The target is bacterial holo-[acyl-carrier-protein] synthase.

Target sequence: MEIGVDCIPISRFKNIEKNKNLLKKIFTEKEMEYCLKRKPSKQHFAVRFAAKEAILKALYPLNIILPLNQIEILNQEKTGQPYVNIKNLPKKLNIKLSLSHAGNMAIAHALIYK

Starting nanobody, numbered sequentially along its chain: QVQLVESGGGLVQPGGSLRLSCAASRSISGAYYMGWYRQAPGKERESVASHNLLDGPKYADSVKGRFTISRDNAKNTVYLQMNSLKPEDTAVYYCTTEIGRFFPPSWGQGTQVTVSS

Co-folded model of the target and the binder:
Amino acid sequence: MEIGVDCIPISRFKNIEKNKNLLKKIFTEKEMEYCLKRKPSKQHFAVRFAAKEAILKALYPLNIILPLNQIEILNQEKTGQPYVNIKNLPKKLNIKLSLSHAGNMAIAHALIYK
Amino acid sequence: QVQLVESGGGLVQPGGSLRLSCAASRSISGAYYMGWYRQAPGKERESVASHNLLDGPKYADSVKGRFTISRDNAKNTVYLQMNSLKPEDTAVYYCTTEIGRFFPPSWGQGTQVTVSS
């Protein structure tokens, strides 16, 4: 069982929409579509970035390192619950997320188990 | 752990150029932070150039306009292009990386750069 957490200021993302190359390095098309439809978009990008970083921290003890845009953070249509989609994960793993933000801070917690 | 190996150091005349390389043992395409530090004899290690995924490149005032950090993700290599070298640039140069935010940094063993007539 592995855990990871990340916490990042939302203000780091206030101009992210203007940086198309950075968006493509970090986020998938589905993630960009979700975030850009919401105003302001910065908090939605920030919490997804924190989630990806939390997942990286939880994967690192397992010797798994992935590009950020291969760790996809989606929301279930009915509940809005976040979940993770990773296509090229070398092991069968269960990943659970909890996401939150308040004021200028976004936080994400990841739990990874077999 | 990411292992880092620096190369490309050496002796060069003032005004000359060198290109330092830092080869990583694993993919650095997702790395949050890549940096070059240097340490001259009797001095503390200081940041020279760095690249942060969100903020982009930053340079020490003493090297702005002369040094450029870059990377080749396909080769898992970070570069430091050093132009217009001065005797004050003489130091051991170290590469460092943080794969994710607040991960323990990995450090190379360093490469010597000597700028002398």

None of these binders has been made or assayed, so every structure and binding effect is a prediction.

## Mutant 1: position 54

Leu54→Phe enlarges a CDR2 side chain that packs against target Arg12, Phe13 and Phe49. Its predicted affinity trails that of the current lead, the starting nanobody. No reliable pose emerges, so contacts cannot explain the loss, though the ring may be too bulky.

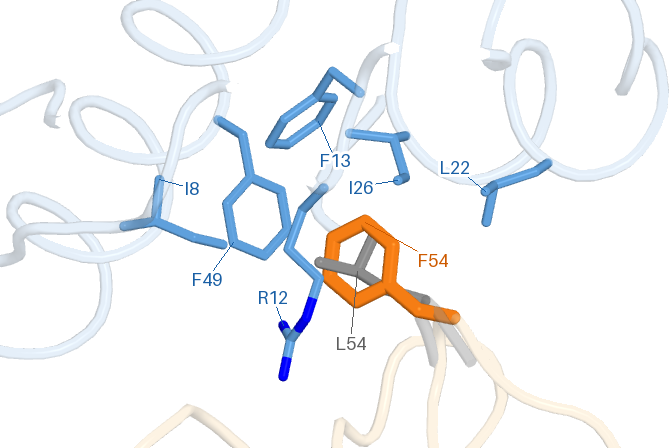
Leu54→Phe near target Arg12, Phe13 and Phe49, with the old side chain gray, the new one orange and target residues blue. Dashes in these pictures mark polar contacts in a single prediction; only those that persist from model to model count as bonds in the text.

## Mutant 2: position 53

Leu53→Phe alters the adjacent CDR2 residue, which rests on target Leu22, Ile26 and Phe49. The replacement leaves the modelled hold much looser than the current lead's. The pose is uncertain, but this hydrophobic patch probably suits a branched chain better than a large, flat ring.

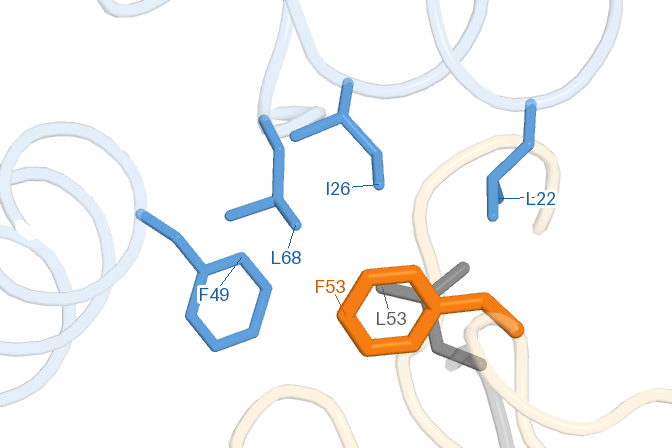
Leu53→Phe beside target Leu22, Ile26 and Phe49.

## Mutant 3: position 53

Leu53→Glu puts a charge where leucine meets target Leu22, Ile26 and Phe49. Relative to the current lead, it makes the predicted interaction far weaker. There is no dependable pose. Burying a carboxylate among nonpolar groups is costly, so the site appears to select for both shape and hydrophobicity.

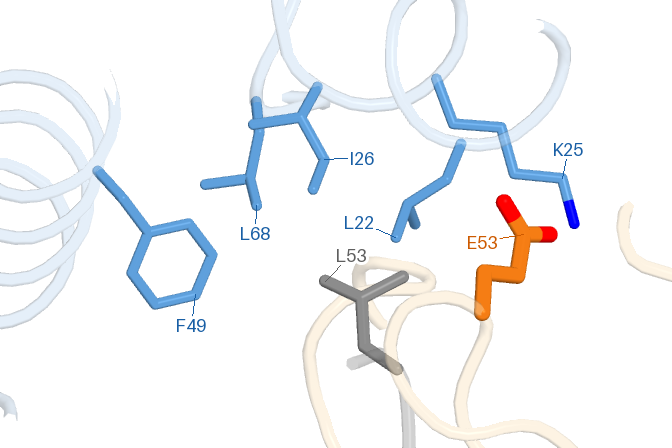
Leu53→Glu laid onto the earlier pose, near target Leu22, Ile26 and Phe49.

## Mutant 4: position 99

Ile99→Leu shifts the branch point of a CDR3 side chain lying against target Ile65. Binding should persist essentially unchanged, and the current lead stays. Leucine makes the same contact, suggesting that either shape serves. Elsewhere, binder Arg71 approaches the like-charged target Lys25.

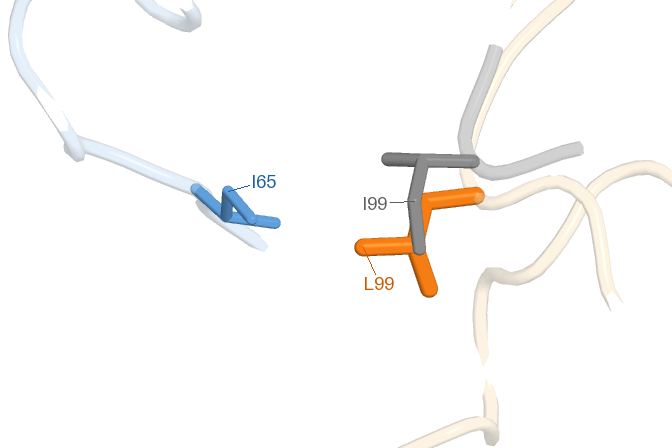
Ile99→Leu beside target Ile65.

## Mutant 5: positions 100 and 103

Gly100→Lys + Phe103→Leu changes two CDR3 residues. The glycine grazes target Glu53, while the phenylalanine packs against target Leu56, Lys57 and Tyr60. Predicted affinity falls far below that of the current lead. No trustworthy pose results. Lysine may lack room, but the pair does not separate the two effects.

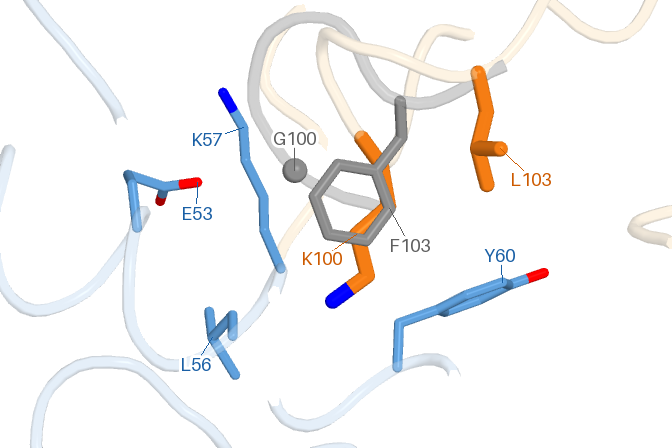
Gly100→Lys + Phe103→Leu near target Glu53, Leu56, Lys57 and Tyr60.

## Mutant 6: positions 102 and 103

Phe102→Asn + Phe103→Leu removes two CDR3 rings, the first skimming target Asp6 and Lys57, the second lying on target Leu56, Lys57 and Tyr60. The pair leaves the modelled hold tighter, and this mutant becomes the current lead.

Asn102 only brushes target Lys57, Leu103 packs against target Lys57 and Tyr60, and binder Arg71 nears target Lys25. These contacts do not explain the gain, and neither replacement can be credited alone. Since Leu103 is tolerated here, Lys100 becomes the likelier cause of the previous loss.

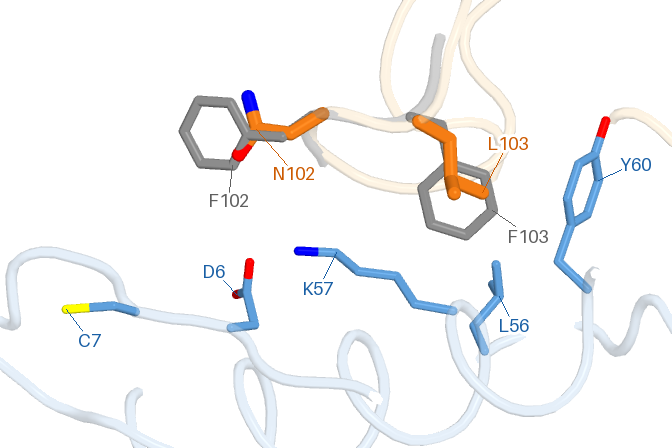
Phe102→Asn + Phe103→Leu near target Asp6, Leu56, Lys57 and Tyr60.

## Mutant 7: position 100

Gly100→Asp adds an acid where the CDR3 backbone passes lightly over target Glu53 and Leu56. Relative to the current lead, the computed interaction is much weaker. The pose is unreliable. Repulsion from target Glu53 is possible, but the lysine mutant also lost ground, so a need for glycine's small size or flexibility fits both cases better.

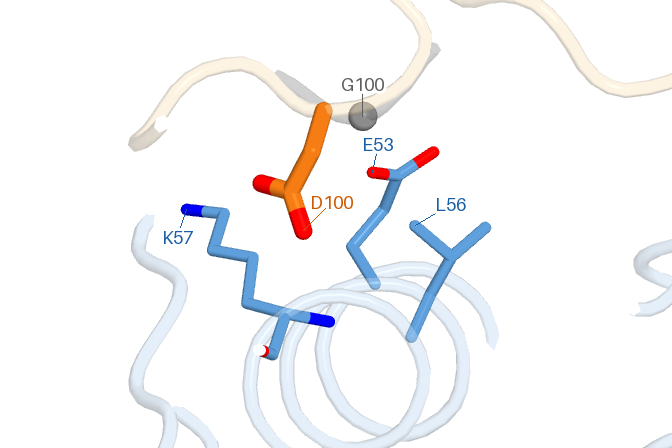
Gly100→Asp laid onto the earlier pose, near target Glu53, Leu56 and Lys57.

## Mutant 8: position 30

Gly30→Ser gives a small side chain to a CDR1 residue that scarcely reaches target Leu68. Binding should strengthen greatly, and the mutant becomes the current lead. Ser30 packs against target Leu68 and hydrogen-bonds to its backbone. It probably fills a small gap while satisfying a polar group on the target.

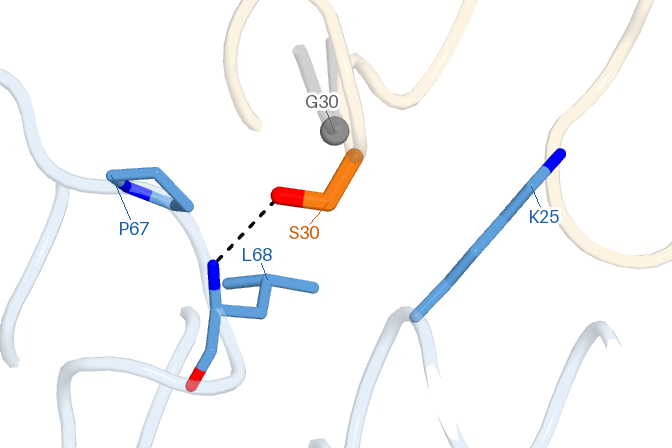
Gly30→Ser near target Lys25, Pro67 and Leu68.

## Mutant 9: position 26

Arg26→Lys alters a CDR1 residue that packs on target Ile65 and hydrogen-bonds to the side chain and backbone of target Asn63. Its predicted affinity roughly equals that of the current lead, which is retained. Lysine loses the hydrogen bonds but still lies on target Ile65, as binder Ile99 now does too. The bonds may add little, or the extra packing may compensate.

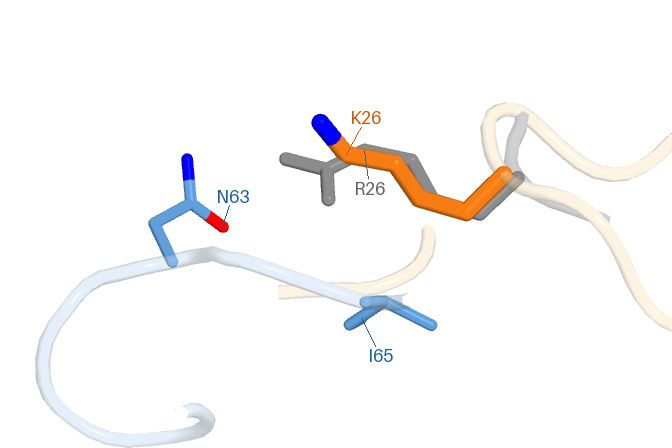
Arg26→Lys beside target Asn63 and Ile65.

## Mutant 10: position 54

Leu54→Phe returns in the current lead, where leucine still meets target Arg12, Phe13 and Phe49. It leaves the predicted hold looser. The ring keeps those partners and also reaches target Ile8 and Leu22. However, binder Tyr32 stops packing on target Phe49, and binder Asp55 loses its salt bridge to target Arg12. The added bulk seems to cost its neighbors more than it gains.

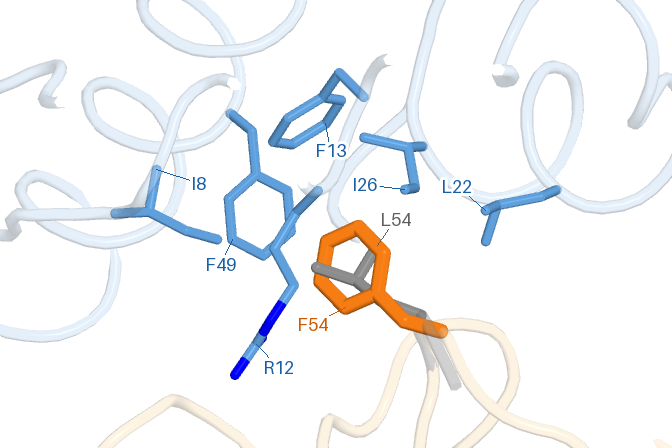
Leu54→Phe among target Ile8, Arg12, Phe13, Leu22 and Phe49.

## Mutant 11: positions 34 and 54

Met34→Leu + Leu54→Phe changes a CDR1 residue with no persistent target contact, along with the leucine on target Arg12, Phe13 and Phe49. Relative to the current lead, the pair makes the modelled interaction weaker. Leu34 also stays clear of the target, and the same contacts are gained and lost as with Phe54 alone, so the ring probably accounts for the decline.

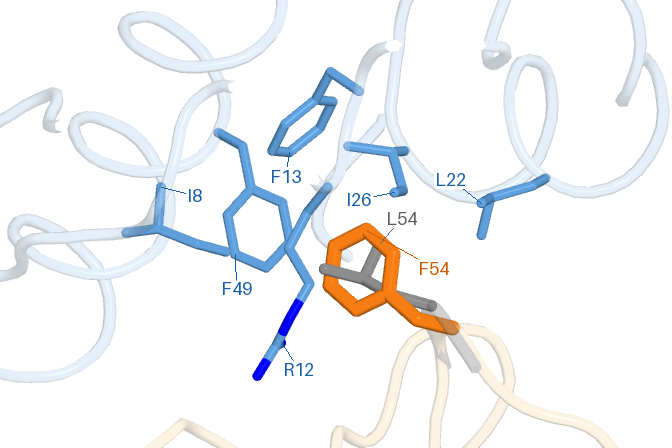
Leu54→Phe in the double mutant, near target Arg12, Phe13 and Phe49.

## Mutant 12: positions 54 and 103

Leu54→Glu + Leu103→Met replaces the CDR2 leucine on target Arg12, Phe13 and Phe49 and the CDR3 leucine on target Lys57 and Tyr60. Binding should weaken sharply against the current lead. No credible pose is found. A charge against two aromatic rings is the more obvious suspect, despite the nearby arginine, but methionine may contribute.

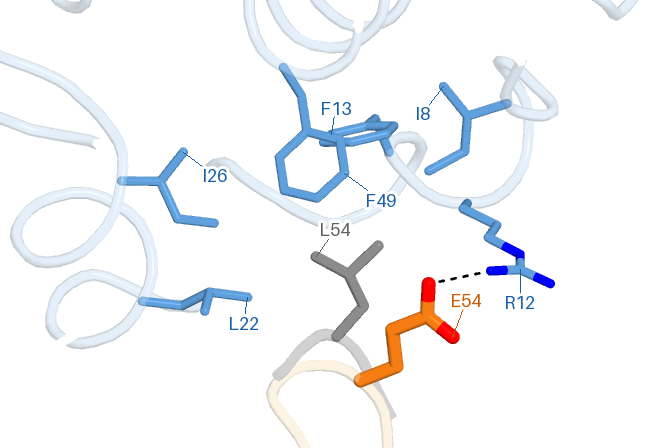
Leu54→Glu in the double mutant, near target Arg12, Phe13 and Phe49.

## Mutant 13: position 101

Arg101→Tyr replaces a CDR3 residue that packs against target Asp6, Ile8, Phe49 and Glu53. The arginine forms a salt bridge with target Asp6 and a hydrogen bond to the backbone of target Cys7, despite lying near target Arg12. Its own backbone hydrogen-bonds to target Glu53 and Lys57.

The mutant's predicted affinity trails the current lead's by a wide margin. The pose is unresolved, but a rigid, neutral ring presumably cannot reproduce arginine's reach and charge in this acidic site.

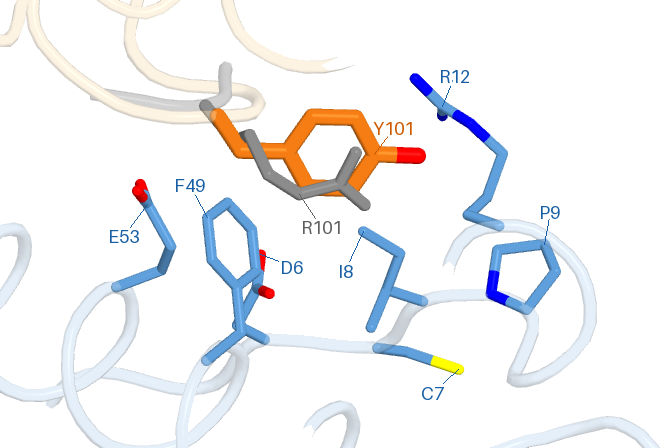
Arg101→Tyr among target Asp6, Cys7, Ile8, Phe49 and Glu53.

## Mutant 14: position 103

Leu103→Gln makes the CDR3 side chain on target Lys57 and Tyr60 polar. It leaves the computed hold far looser than the current lead's. Glutamine still meets target Lys57 but no longer packs on target Tyr60, and a regained contact between binder Ile99 and target Ile65 does not compensate. Nonpolar cover for the tyrosine ring appears important.

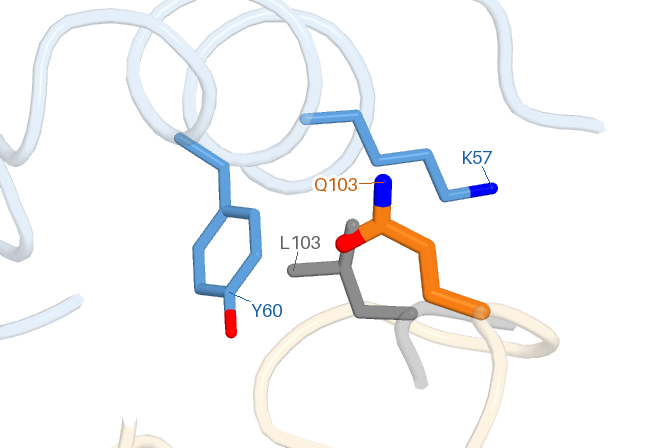
Leu103→Gln beside target Lys57 and Tyr60.

## Mutant 15: position 27

Ser27→Val places a branched, nonpolar group at a CDR1 position in glancing contact with target Pro67. It makes the predicted interaction stronger, and the mutant takes over as the current lead. Val27 packs along target Ile65, Leu66 and Pro67, probably burying a hydrophobic stretch of loop that serine left uncovered.

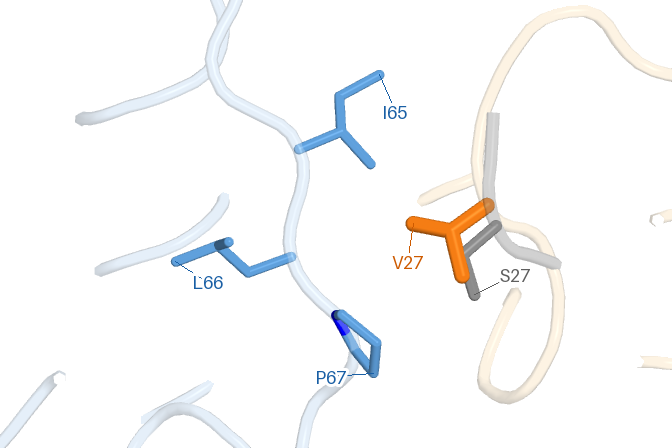
Ser27→Val beside target Ile65, Leu66 and Pro67.

## Mutant 16: positions 29 and 103

Ser29→Pro + Leu103→Val changes a CDR1 serine that brushes target Lys25 and Pro67 and shortens the leucine on target Lys57 and Tyr60. Binding should weaken severely compared with the current lead. Without a reliable pose, the cause remains open: proline may distort CDR1, valine may fall short of target Tyr60, or both.

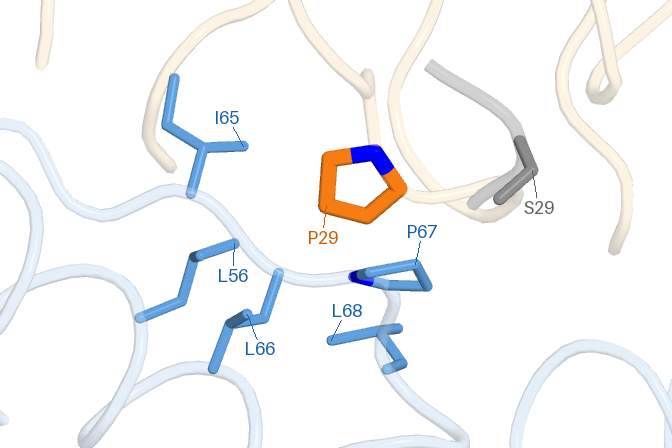
Ser29→Pro in the double mutant, laid onto the earlier pose near target Ile65, Pro67 and Leu68.

## Mutant 17: positions 32 and 103

Tyr32→Ala + Leu103→Phe removes a CDR1 ring that hydrogen-bonds to target Arg12 and packs on target Phe49, and restores the original residue facing target Lys57 and Tyr60. Predicted affinity lies far below that of the current lead. The pose is uncertain. Phe103 was accommodated in the starting nanobody, so losing the tyrosine is the likelier cause, though it is not isolated here.

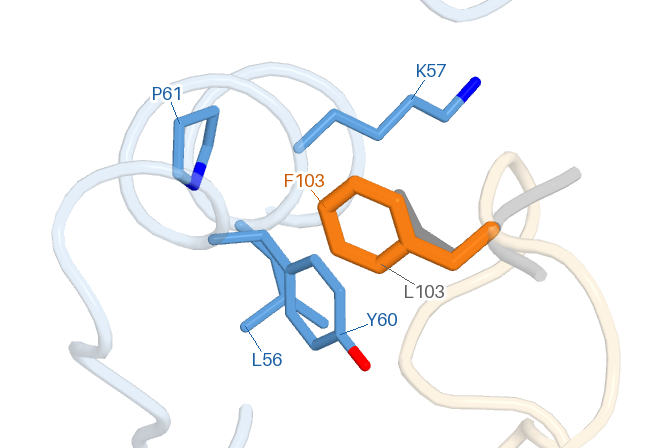
Leu103→Phe in the double mutant, laid onto the earlier pose near target Leu56, Lys57 and Tyr60.

## Mutant 18: position 32

Tyr32→Lys puts a flexible cation in place of the ring that engages target Arg12 and Phe49. It leaves the modelled hold much looser than the current lead's. The nanobody adopts a different pose, in which Lys32 has no lasting target contact. Like alanine, lysine lacks the ring and hydroxyl that probably anchor this position, and target Arg12 may also repel it.

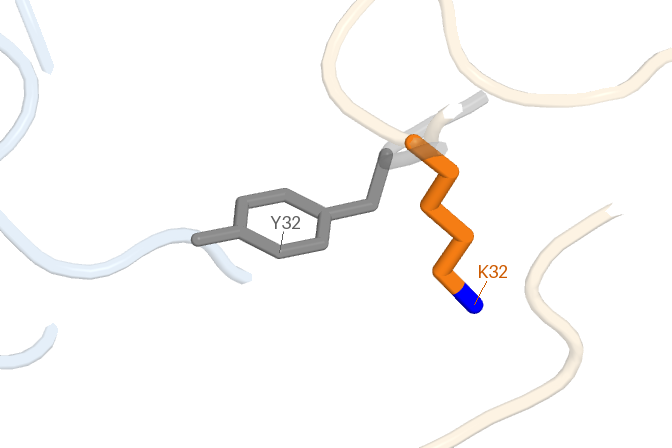
Tyr32→Lys with the old binder laid onto the new pose, and no target residue close enough to draw.

## Mutant 19: position 30

Ser30→Arg lengthens the CDR1 residue that packs on target Leu68 and bonds to its backbone. Relative to the current lead, the predicted interaction is far weaker. Arginine bonds instead to the backbone of target Lys25, and binder Val27 loses its packing on target Ile65, Leu66 and Pro67. The long side chain probably pushes CDR1 away from that loop.

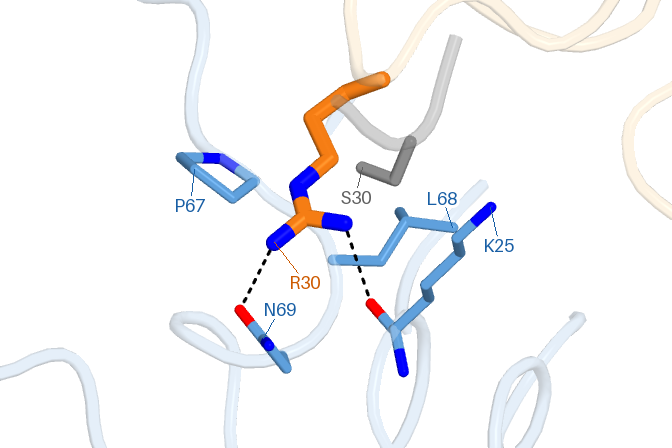
Ser30→Arg near target Lys25, Pro67 and Leu68.

## What the target favors

The best design overall is mutant 15, which carries Ser27→Val + Gly30→Ser + Phe102→Asn + Phe103→Leu. It has a confidently modelled interface and is predicted to bind far better than the starting nanobody.

Final sequence: QVQLVESGGGLVQPGGSLRLSCAASRVISSAYYMGWYRQAPGKERESVASHNLLDGPKYADSVKGRFTISRDNAKNTVYLQMNSLKPEDTAVYYCTTEIGRNLPPSWGQGTQVTVSS

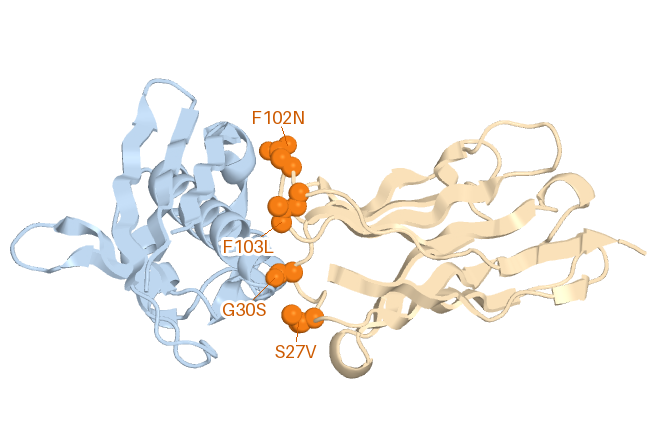
The final complex, with the target pale blue, the binder pale orange and side chains that differ from the start as orange spheres.

The predictions favor leucines at binder positions 53 and 54 for the hydrophobic surface around target Phe49, with binder Tyr32 and Asp55 engaging target Arg12. In CDR3, they favor Arg101 reaching target Asp6, glycine at 100, and a nonpolar side chain covering target Tyr60, best supplied by Leu103 together with Asn102. Along the target loop from Ile65 to Leu68, they favor a compact hydrophobic residue at binder position 27 and a small hydrogen-bonding one at 30. Binder positions 26 and 99 tolerate conservative replacement.

The models argue against phenylalanine or glutamate at binder positions 53 and 54, charged side chains at 100, glutamine at 103, arginine at 30, and giving up Tyr32 or Arg101. Added contacts appear to help when they fill a gap without displacing those already in place.